# Fitting a nanobody to the ribonuclease VapC

The binder covers a largely helical surface of the bacterial ribonuclease VapC, where leucines, valines and alanines lie beside a few polar side chains and a glutamate.

Target sequence: MSRAVLDASALLALLNQEVGAEKVAPFLADAAISTVNLAEVVTRLALAGMPESAIREVLNVLPLETVLFDVEQSIEVGLLAPATRPSGLSLGDRVCLVLARRLDATAVTADQAWADIDAGVSVKLIR

Starting nanobody: DVQLQASGGGSVQAGGSLRLSCVASQNINARLILGWYRQVPGSQRERVALIHAVIINYAGSVEGRFTISRDNAKNSIYLQMNNLKPEDSAVYYCRALRFSEYWGQGTQVTVSS

The two are predicted to dock like this:
């Protein structure tokens, strides 16, 4: 199994046991997530009413490598916008793709819009 | 709205085994963060094991010796404790967490050398 980078939708599918959760689980052995996508996950859990202590516990037990978002990634994310604009990918989506490219990893997502992206990154759709 | 009842504690010699059970009053599911904690008098409760969806996490001091499991049909979680040591002696509590935090009443584990 090649290394994976999870976007927010993939990790949320696992944590909430949504359709596709079972396709995320095998990637956890060697997975990473950007701190930006992690912030999106935390945002969604908080809006759903999960208290801070529960959110922190979820993050503490996740077997994921957390990768800080830095200036070089910021530039790469911006430069990726022209190629991804027709598909409507968000800033966070481009963050995930950039990290996957940097790590030579598969980007794992629930968003079907990624299927058509020519960003030099392998994509796994979980649903 | 979840009540938890822990059981299965007792006295055992070092090297022995015990199995703790925790029964929930309502359905448990993979979305809940379920776990076991332990407390020695005068100390804070410490995490022993957690299970959330397919993710399982153990404290380093018990890894390889303890196993947490979940049976959703019986609304129960378990802690199989093998190769027990005197330092494992404590009151063990089960916990369920998602939108609110629920604790079971403790069950005493005593390991004699």
């Amino acid at each position: 199994m090649s290394r994976a980078v999870l976007d927010a939708s993939a990790l949320l599918a696992l944590l909430n046991q949504e359709v596709g959760a079972e396709k995320v689980a095998p990637f956890l052995a060697d997975a990473a997530i950007s701190t930006v996508n992690l912030a999106e996950v935390v945002t969604r859990l908080a809006l759903a009413g999960m208290p801070e202590s529960a959110i922190r516990e979820v993050l503490n037990v996740l077997p994921l490598e957390t990768v800080l978002f830095d200036v070089e990634q910021s530039i790469e994310v911006g430069l990726l916008a022209p190629a991804t604009r027709p598909s409507g990918l968000s800033l966070g989506d481009r963050v995930c793709l950039v990290l996957a490219r940097r790590l030579d990893a598969t980007a794992v997502t629930a968003d079907q819009a990624w299927a058509d992206i020519d960003a030099g990154v392998s994509v796994k759709l979980i649903r | 709205d979840v009540q938890l009842q822990a059981s299965g504690g007792g006295s055992v010699q070092a090297g022995g085994s015990l199995r703790l059970s925790c029964v929930a009053s309502q359905n448990i599911n993979a979305r809940l963060i379920l776990g076991w904690y332990r407390q020695v008098p005068g100390s804070q409760r410490e995490r022993v094991a957690l299970i959330h969806a397919v993710i399982i996490n153990y404290a380093g001091s018990v890894e390889g010796r303890f196993t947490i499991s979940r049976d959703n049909a019986k609304n129960s979680i378990y802690l199989q404790m093998n190769n027990l040591k005197p330092e494992d002696s404590a009151v063990y509590y089960c916990r369920a967490l998602r939108f609110s935090e629920y604790w079971g009443q403790g069950t005493q584990v005593t390991v004699s050398s």

Both chains are numbered sequentially, without an antibody numbering scheme. All structures and binding changes here come from computation, not laboratory measurement. Each round mutates the binder and is compared with the parent, the best design so far.

## CDR1 and CDR2 around target residues 14 to 17

Round 1. Do R to K at position 31 and V to I at position 54 improve predicted binding?

Result: No, they make it worse. In the parent, CDR1's R31 hydrogen-bonds to the backbone of target N16, and CDR2's V54 grazes target L14, A25 and L28. The mutant cannot be placed reliably, so contacts cannot explain the loss.

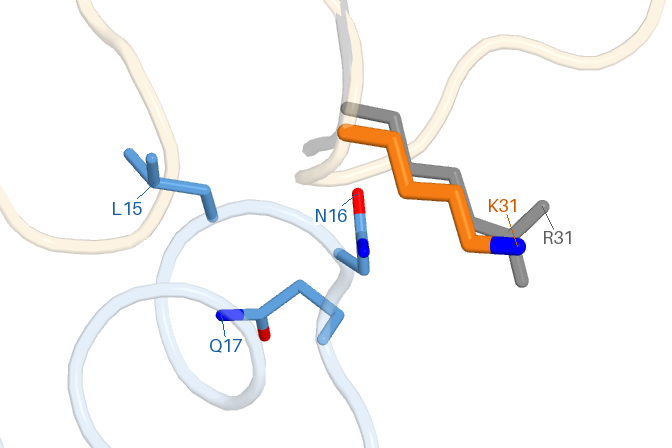
R to K at position 31 near target L15, N16 and Q17, with the old side chain gray, the new one orange and target residues blue. Here and below, any dashes link polar atoms that lie close in one sampled model; the text counts only contacts that most of the models share.

Round 2. After A to L at position 53, is the binder predicted to attach better?

Result: No, it attaches less well. The CDR2 alanine only brushes target L14 and Q17. With leucine, the modelled complex is too uncertain to show why.

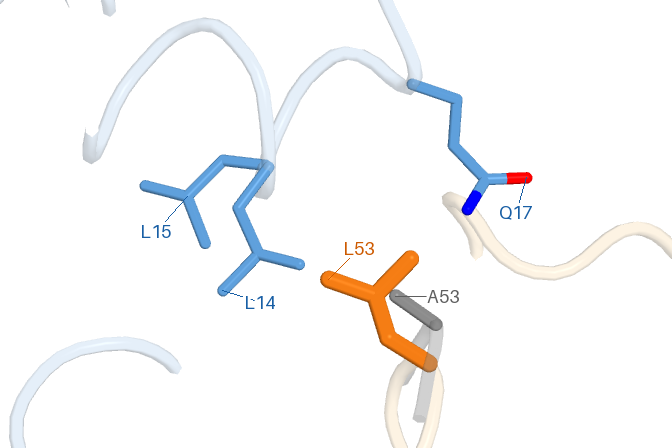
A to L at position 53, with target L14, L15 and Q17.

## The hydrophobic patch and the CDR3 contacts

Round 3. Would H to F at position 52 and L to R at position 97 help or hurt the modelled interaction?

Result: They help greatly, and this becomes the parent. In CDR2, H52 rests on target V58, whereas F52 also reaches L15 and V61. In CDR3, R97 keeps leucine's contact with target A54 and adds a hydrogen bond to S53 and a salt bridge to E57. The binder's R31 and Y37 lose hydrogen bonds, but its V54 and I55 gain packing. Both mutations suit their surroundings, and the credit cannot be divided here.

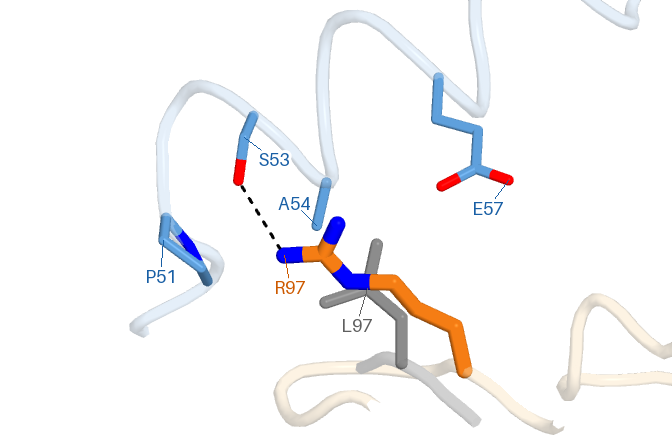
L to R at position 97, with target P51, S53, A54 and E57.

Round 4. Do R to I at position 31 and F to M at position 99 improve predicted recognition?

Result: No, recognition worsens. R31 lies against target N16 and Q17, while isoleucine barely reaches Q17. In CDR3, methionine preserves phenylalanine's contacts with target A48, G49 and M50, so position 31 is the likelier cause.

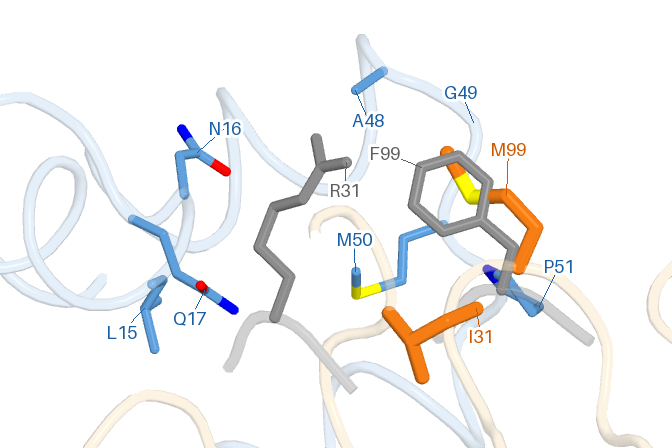
F to M at position 99 and R to I at position 31, with target N16, Q17, A48, G49 and M50.

Round 5. With I to L at position 33 and R to I at position 98, is predicted binding increased, decreased or unchanged?

Result: Sharply decreased. CDR1's I33 contacts target E57 and V58, and leucine keeps only E57. CDR3's R98 hydrogen-bonds to target N16 and the L15 backbone and leans on M50. Isoleucine cannot form those bonds and merely grazes target A54. Either loss may contribute.

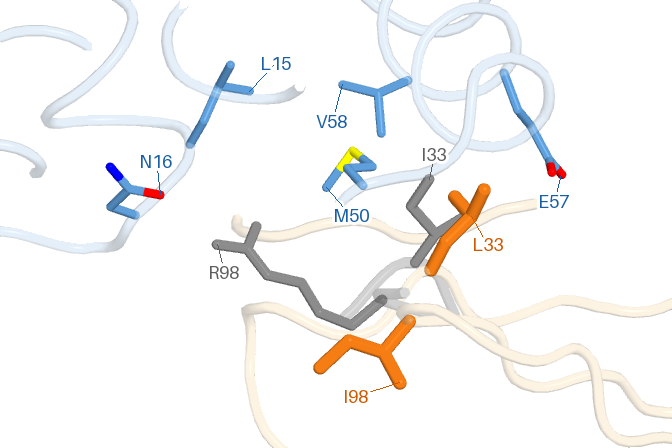
R to I at position 98 and I to L at position 33, with target L15, N16, M50, E57 and V58.

Round 6. Put plainly, do F to H at position 52 and R to A at position 97 help or harm predicted binding?

Result: They harm it badly. The more polar histidine keeps target L15 and V58 but loses V61. Alanine gives up all of arginine's contacts, including the salt bridge. The binder's Y37 regains its hydrogen bond to target E57, apparently a poor substitute.

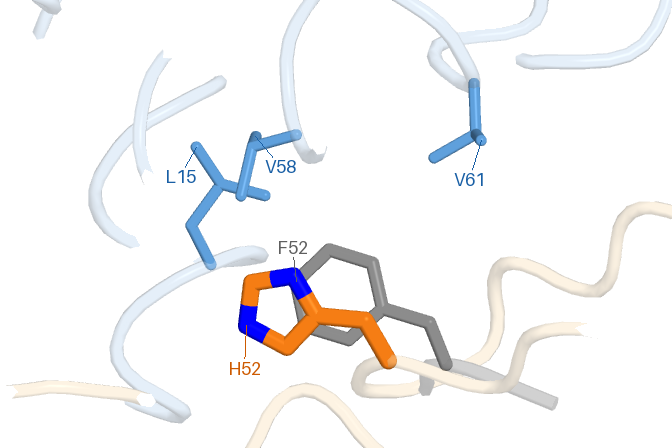
F to H at position 52, with target L15, V58 and V61.

Round 7. Does changing R to N at both positions 95 and 97 improve predicted binding?

Result: No, it makes it worse. Both CDR3 arginines form salt bridges with target E57. The binder's N95 makes no lasting contact, and its N97 only skims target S53, A54 and E57. Short, neutral side chains probably lack the reach and charge that this glutamate favors.

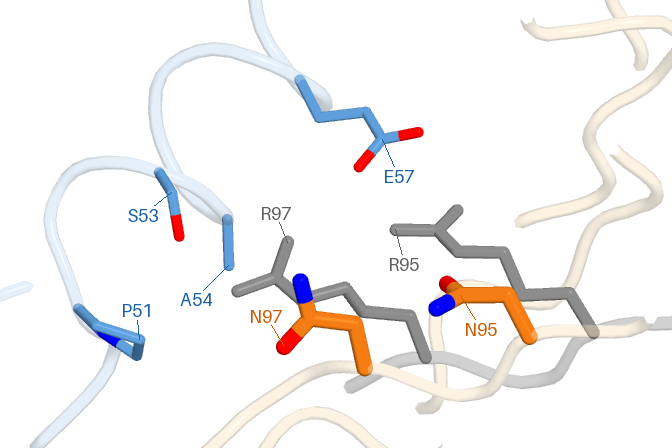
R to N at positions 95 and 97, with target P51, S53, A54 and E57.

## The edges near target V61 and Q17

Round 8. After N to F at position 57, is the binder expected to attach better?

Result: No, it attaches less well. The CDR2 asparagine lightly touches target V61, but phenylalanine finds no stable partner. The binder's F52 also loses target V61 and its I55 loses target L28, suggesting that the ring unsettles nearby packing.

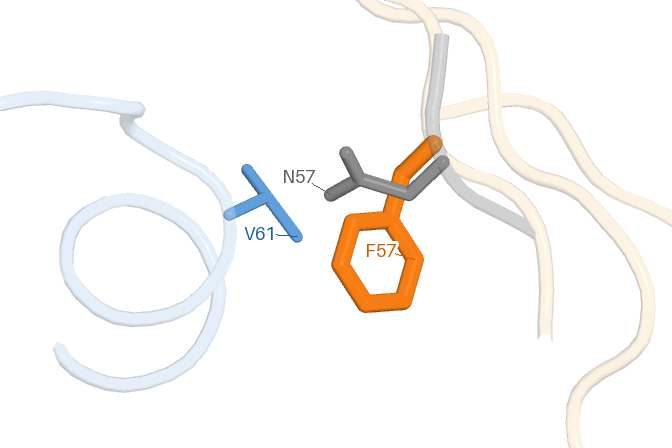
N to F at position 57, with target V61.

Round 9. Would N to D at position 29 and A to D at position 30 help or hurt the modelled interaction?

Result: They help, and both carry forward. Position 29 has no steady target contact before or after, and position 30 rests on target Q17 either way. The contacts do not explain the gain from these two CDR1 negative charges.

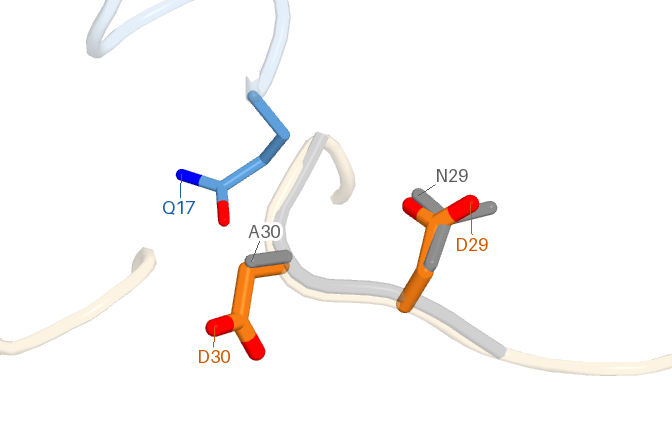
A to D at position 30 and N to D at position 29, with target Q17.

Round 10. Do R to S at position 31 and R to H at position 95 improve predicted recognition?

Result: No, recognition worsens greatly. Serine keeps target Q17 but loses N16. Histidine, usually uncharged, leaves only a faint contact where R95 has its salt bridge to target E57. The binder's framework residues Y37, R47 and L50 engage that glutamate instead, without rescuing the design.

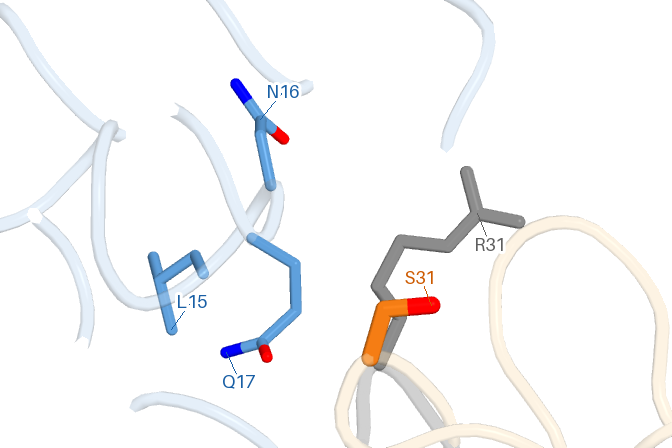
R to S at position 31, with target L15, N16 and Q17.

Round 11. With N to K at position 57 and R to K at position 95, is predicted binding increased, decreased or unchanged?

Result: About unchanged, so the parent stays. K95 preserves the salt bridge to target E57, suggesting that charge matters more here than arginine's shape. K57 rests on target V61 and hydrogen-bonds to the backbone of N60 and V61. Those gains may be offset as the binder's F52 loses target V58 and its E101 nears the like-charged E57.

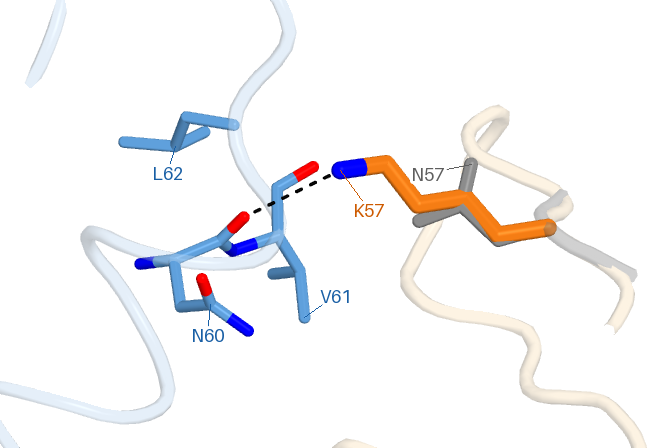
N to K at position 57, with target N60, V61 and L62.

Round 12. Put plainly, do F to Y at position 52 and N to S at position 57 help or harm predicted binding?

Result: They harm it. Tyrosine contacts the same target L15, V58 and V61 as phenylalanine, while serine loses asparagine's light touch on V61. A hydroxyl may be unwelcome among these nonpolar side chains, though neither mutation is isolated.

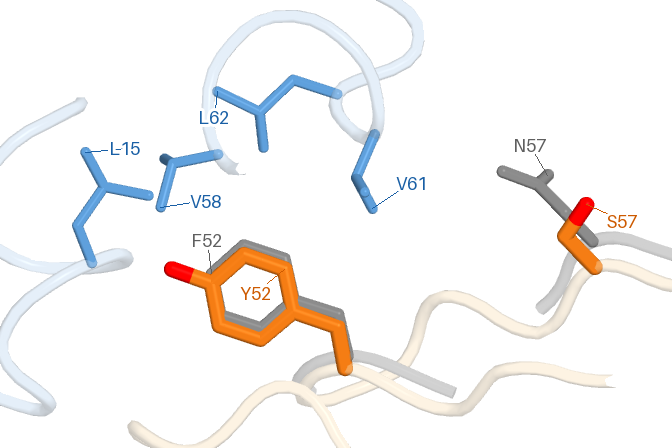
F to Y at position 52 and N to S at position 57, with target L15, V58, V61 and L62.

Round 13. Does R to Y at position 31 improve predicted binding?

Result: No, it makes it far worse. Tyrosine loses target N16 and scarcely meets Q17. The binder's D30, I33 and L50 also lose packing, despite some new contacts elsewhere. This single mutation shows that position 31 matters, perhaps because arginine's long, flexible side chain fits along both polar target residues.

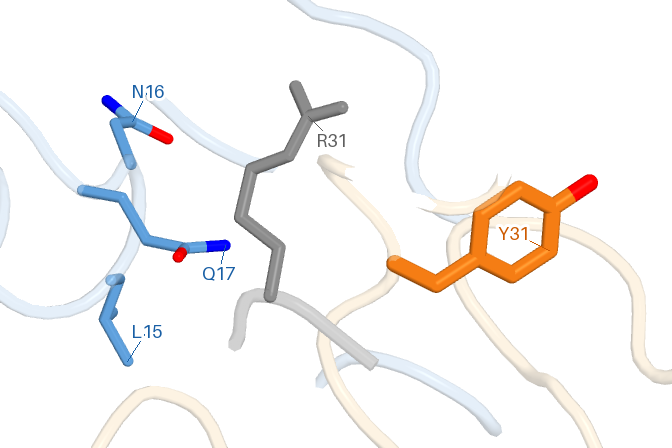
R to Y at position 31, with target L15, N16 and Q17.

## The CDR2 and CDR3 contacts

Round 14. After A to L at position 53 in the current parent, is the binder predicted to attach better?

Result: Yes, it attaches better, and this becomes the parent. Alanine barely reaches target Q17, whereas leucine makes hydrophobic contact with target L14. The binder's I55 trades target L28 for V61. The same mutation hurts in round 2, so its value depends on the background, which now includes D29, D30, F52 and R97.

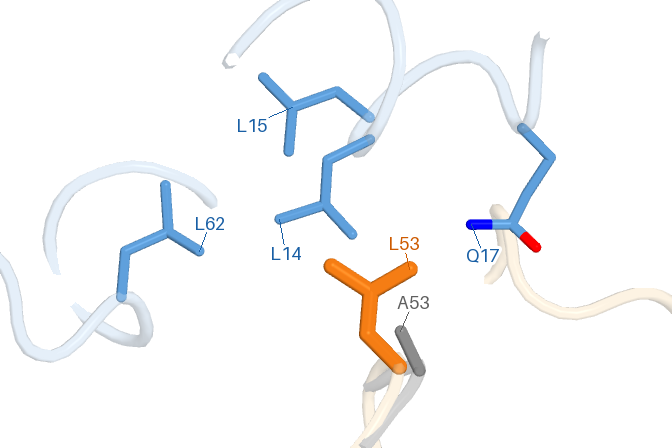
A to L at position 53, with target L14, L15, Q17 and L62.

Round 15. Would L to A at position 53 and R to A at position 97 help or hurt the modelled interaction?

Result: They hurt greatly. The binder's A53 only brushes target L14 and Q17, and its A97 abandons target S53, A54 and E57. The drop exceeds the gain from round 14, suggesting that R97 matters in its own right.

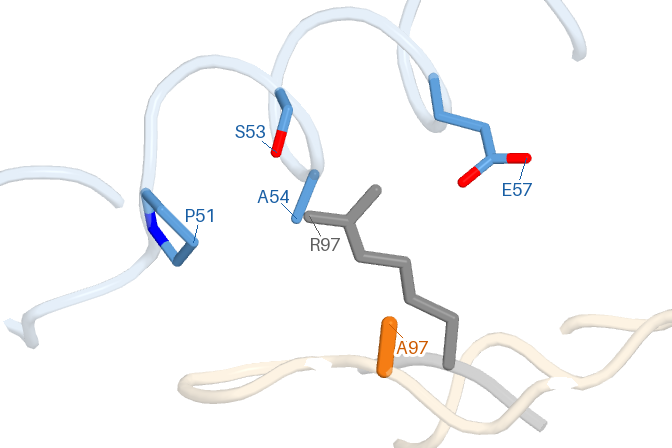
R to A at position 97, with target P51, S53, A54 and E57.

Round 16. Do F to Y at position 52 and F to T at position 99 improve predicted recognition?

Result: No, recognition worsens. Tyrosine again keeps target L15, V58 and V61. F99 covers target A48 through P51, but the smaller threonine only skims G49, M50 and P51. Lost coverage is a plausible cause, though tyrosine may share the blame.

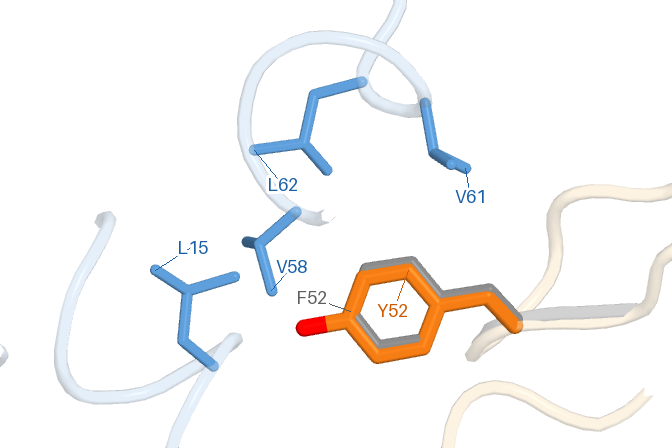
F to Y at position 52, with target L15, V58, V61 and L62.

## What the VapC surface wants

The best design comes from round 14 and carries D29, D30, F52, L53 and R97. It has a confidently modelled interface and is predicted to bind far better than the start.

Final nanobody: DVQLQASGGGSVQAGGSLRLSCVASQNIDDRLILGWYRQVPGSQRERVALIFLVIINYAGSVEGRFTISRDNAKNSIYLQMNNLKPEDSAVYYCRARRFSEYWGQGTQVTVSS

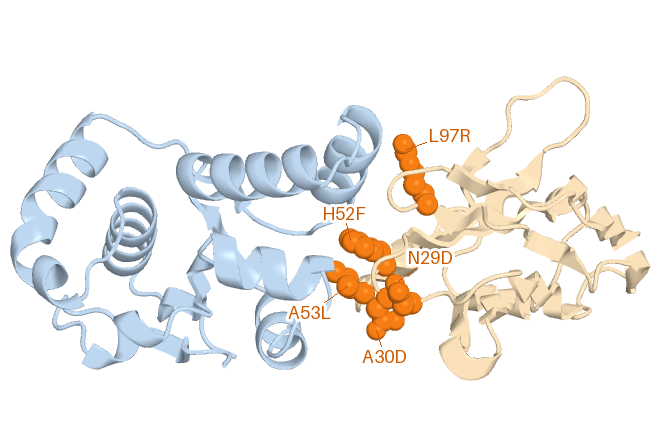
The final complex, with the target pale blue, the binder pale orange and side chains that differ from the start as orange spheres.

The predictions favor nonpolar CDR2 side chains: F52 on target L15, V58 and V61, and, in this background, L53 on target L14. The binder's I33, L50, V54 and I55 extend that packing, while its F99 covers target A48 through P51.

They also favor long, positive side chains at binder positions 95 and 97 facing target E57, with lysine apparently tolerated at 95. The binder's R31 and R98 serve target N16, and aspartates at 29 and 30 help as a pair for unclear reasons.

The changes to avoid, by these predictions, are replacing R31, removing the charge at 95 or 97, and placing phenylalanine at 57. More polar rings at 52, isoleucine at 98 and threonine at 99 also look unfavorable, although each appears only alongside another mutation.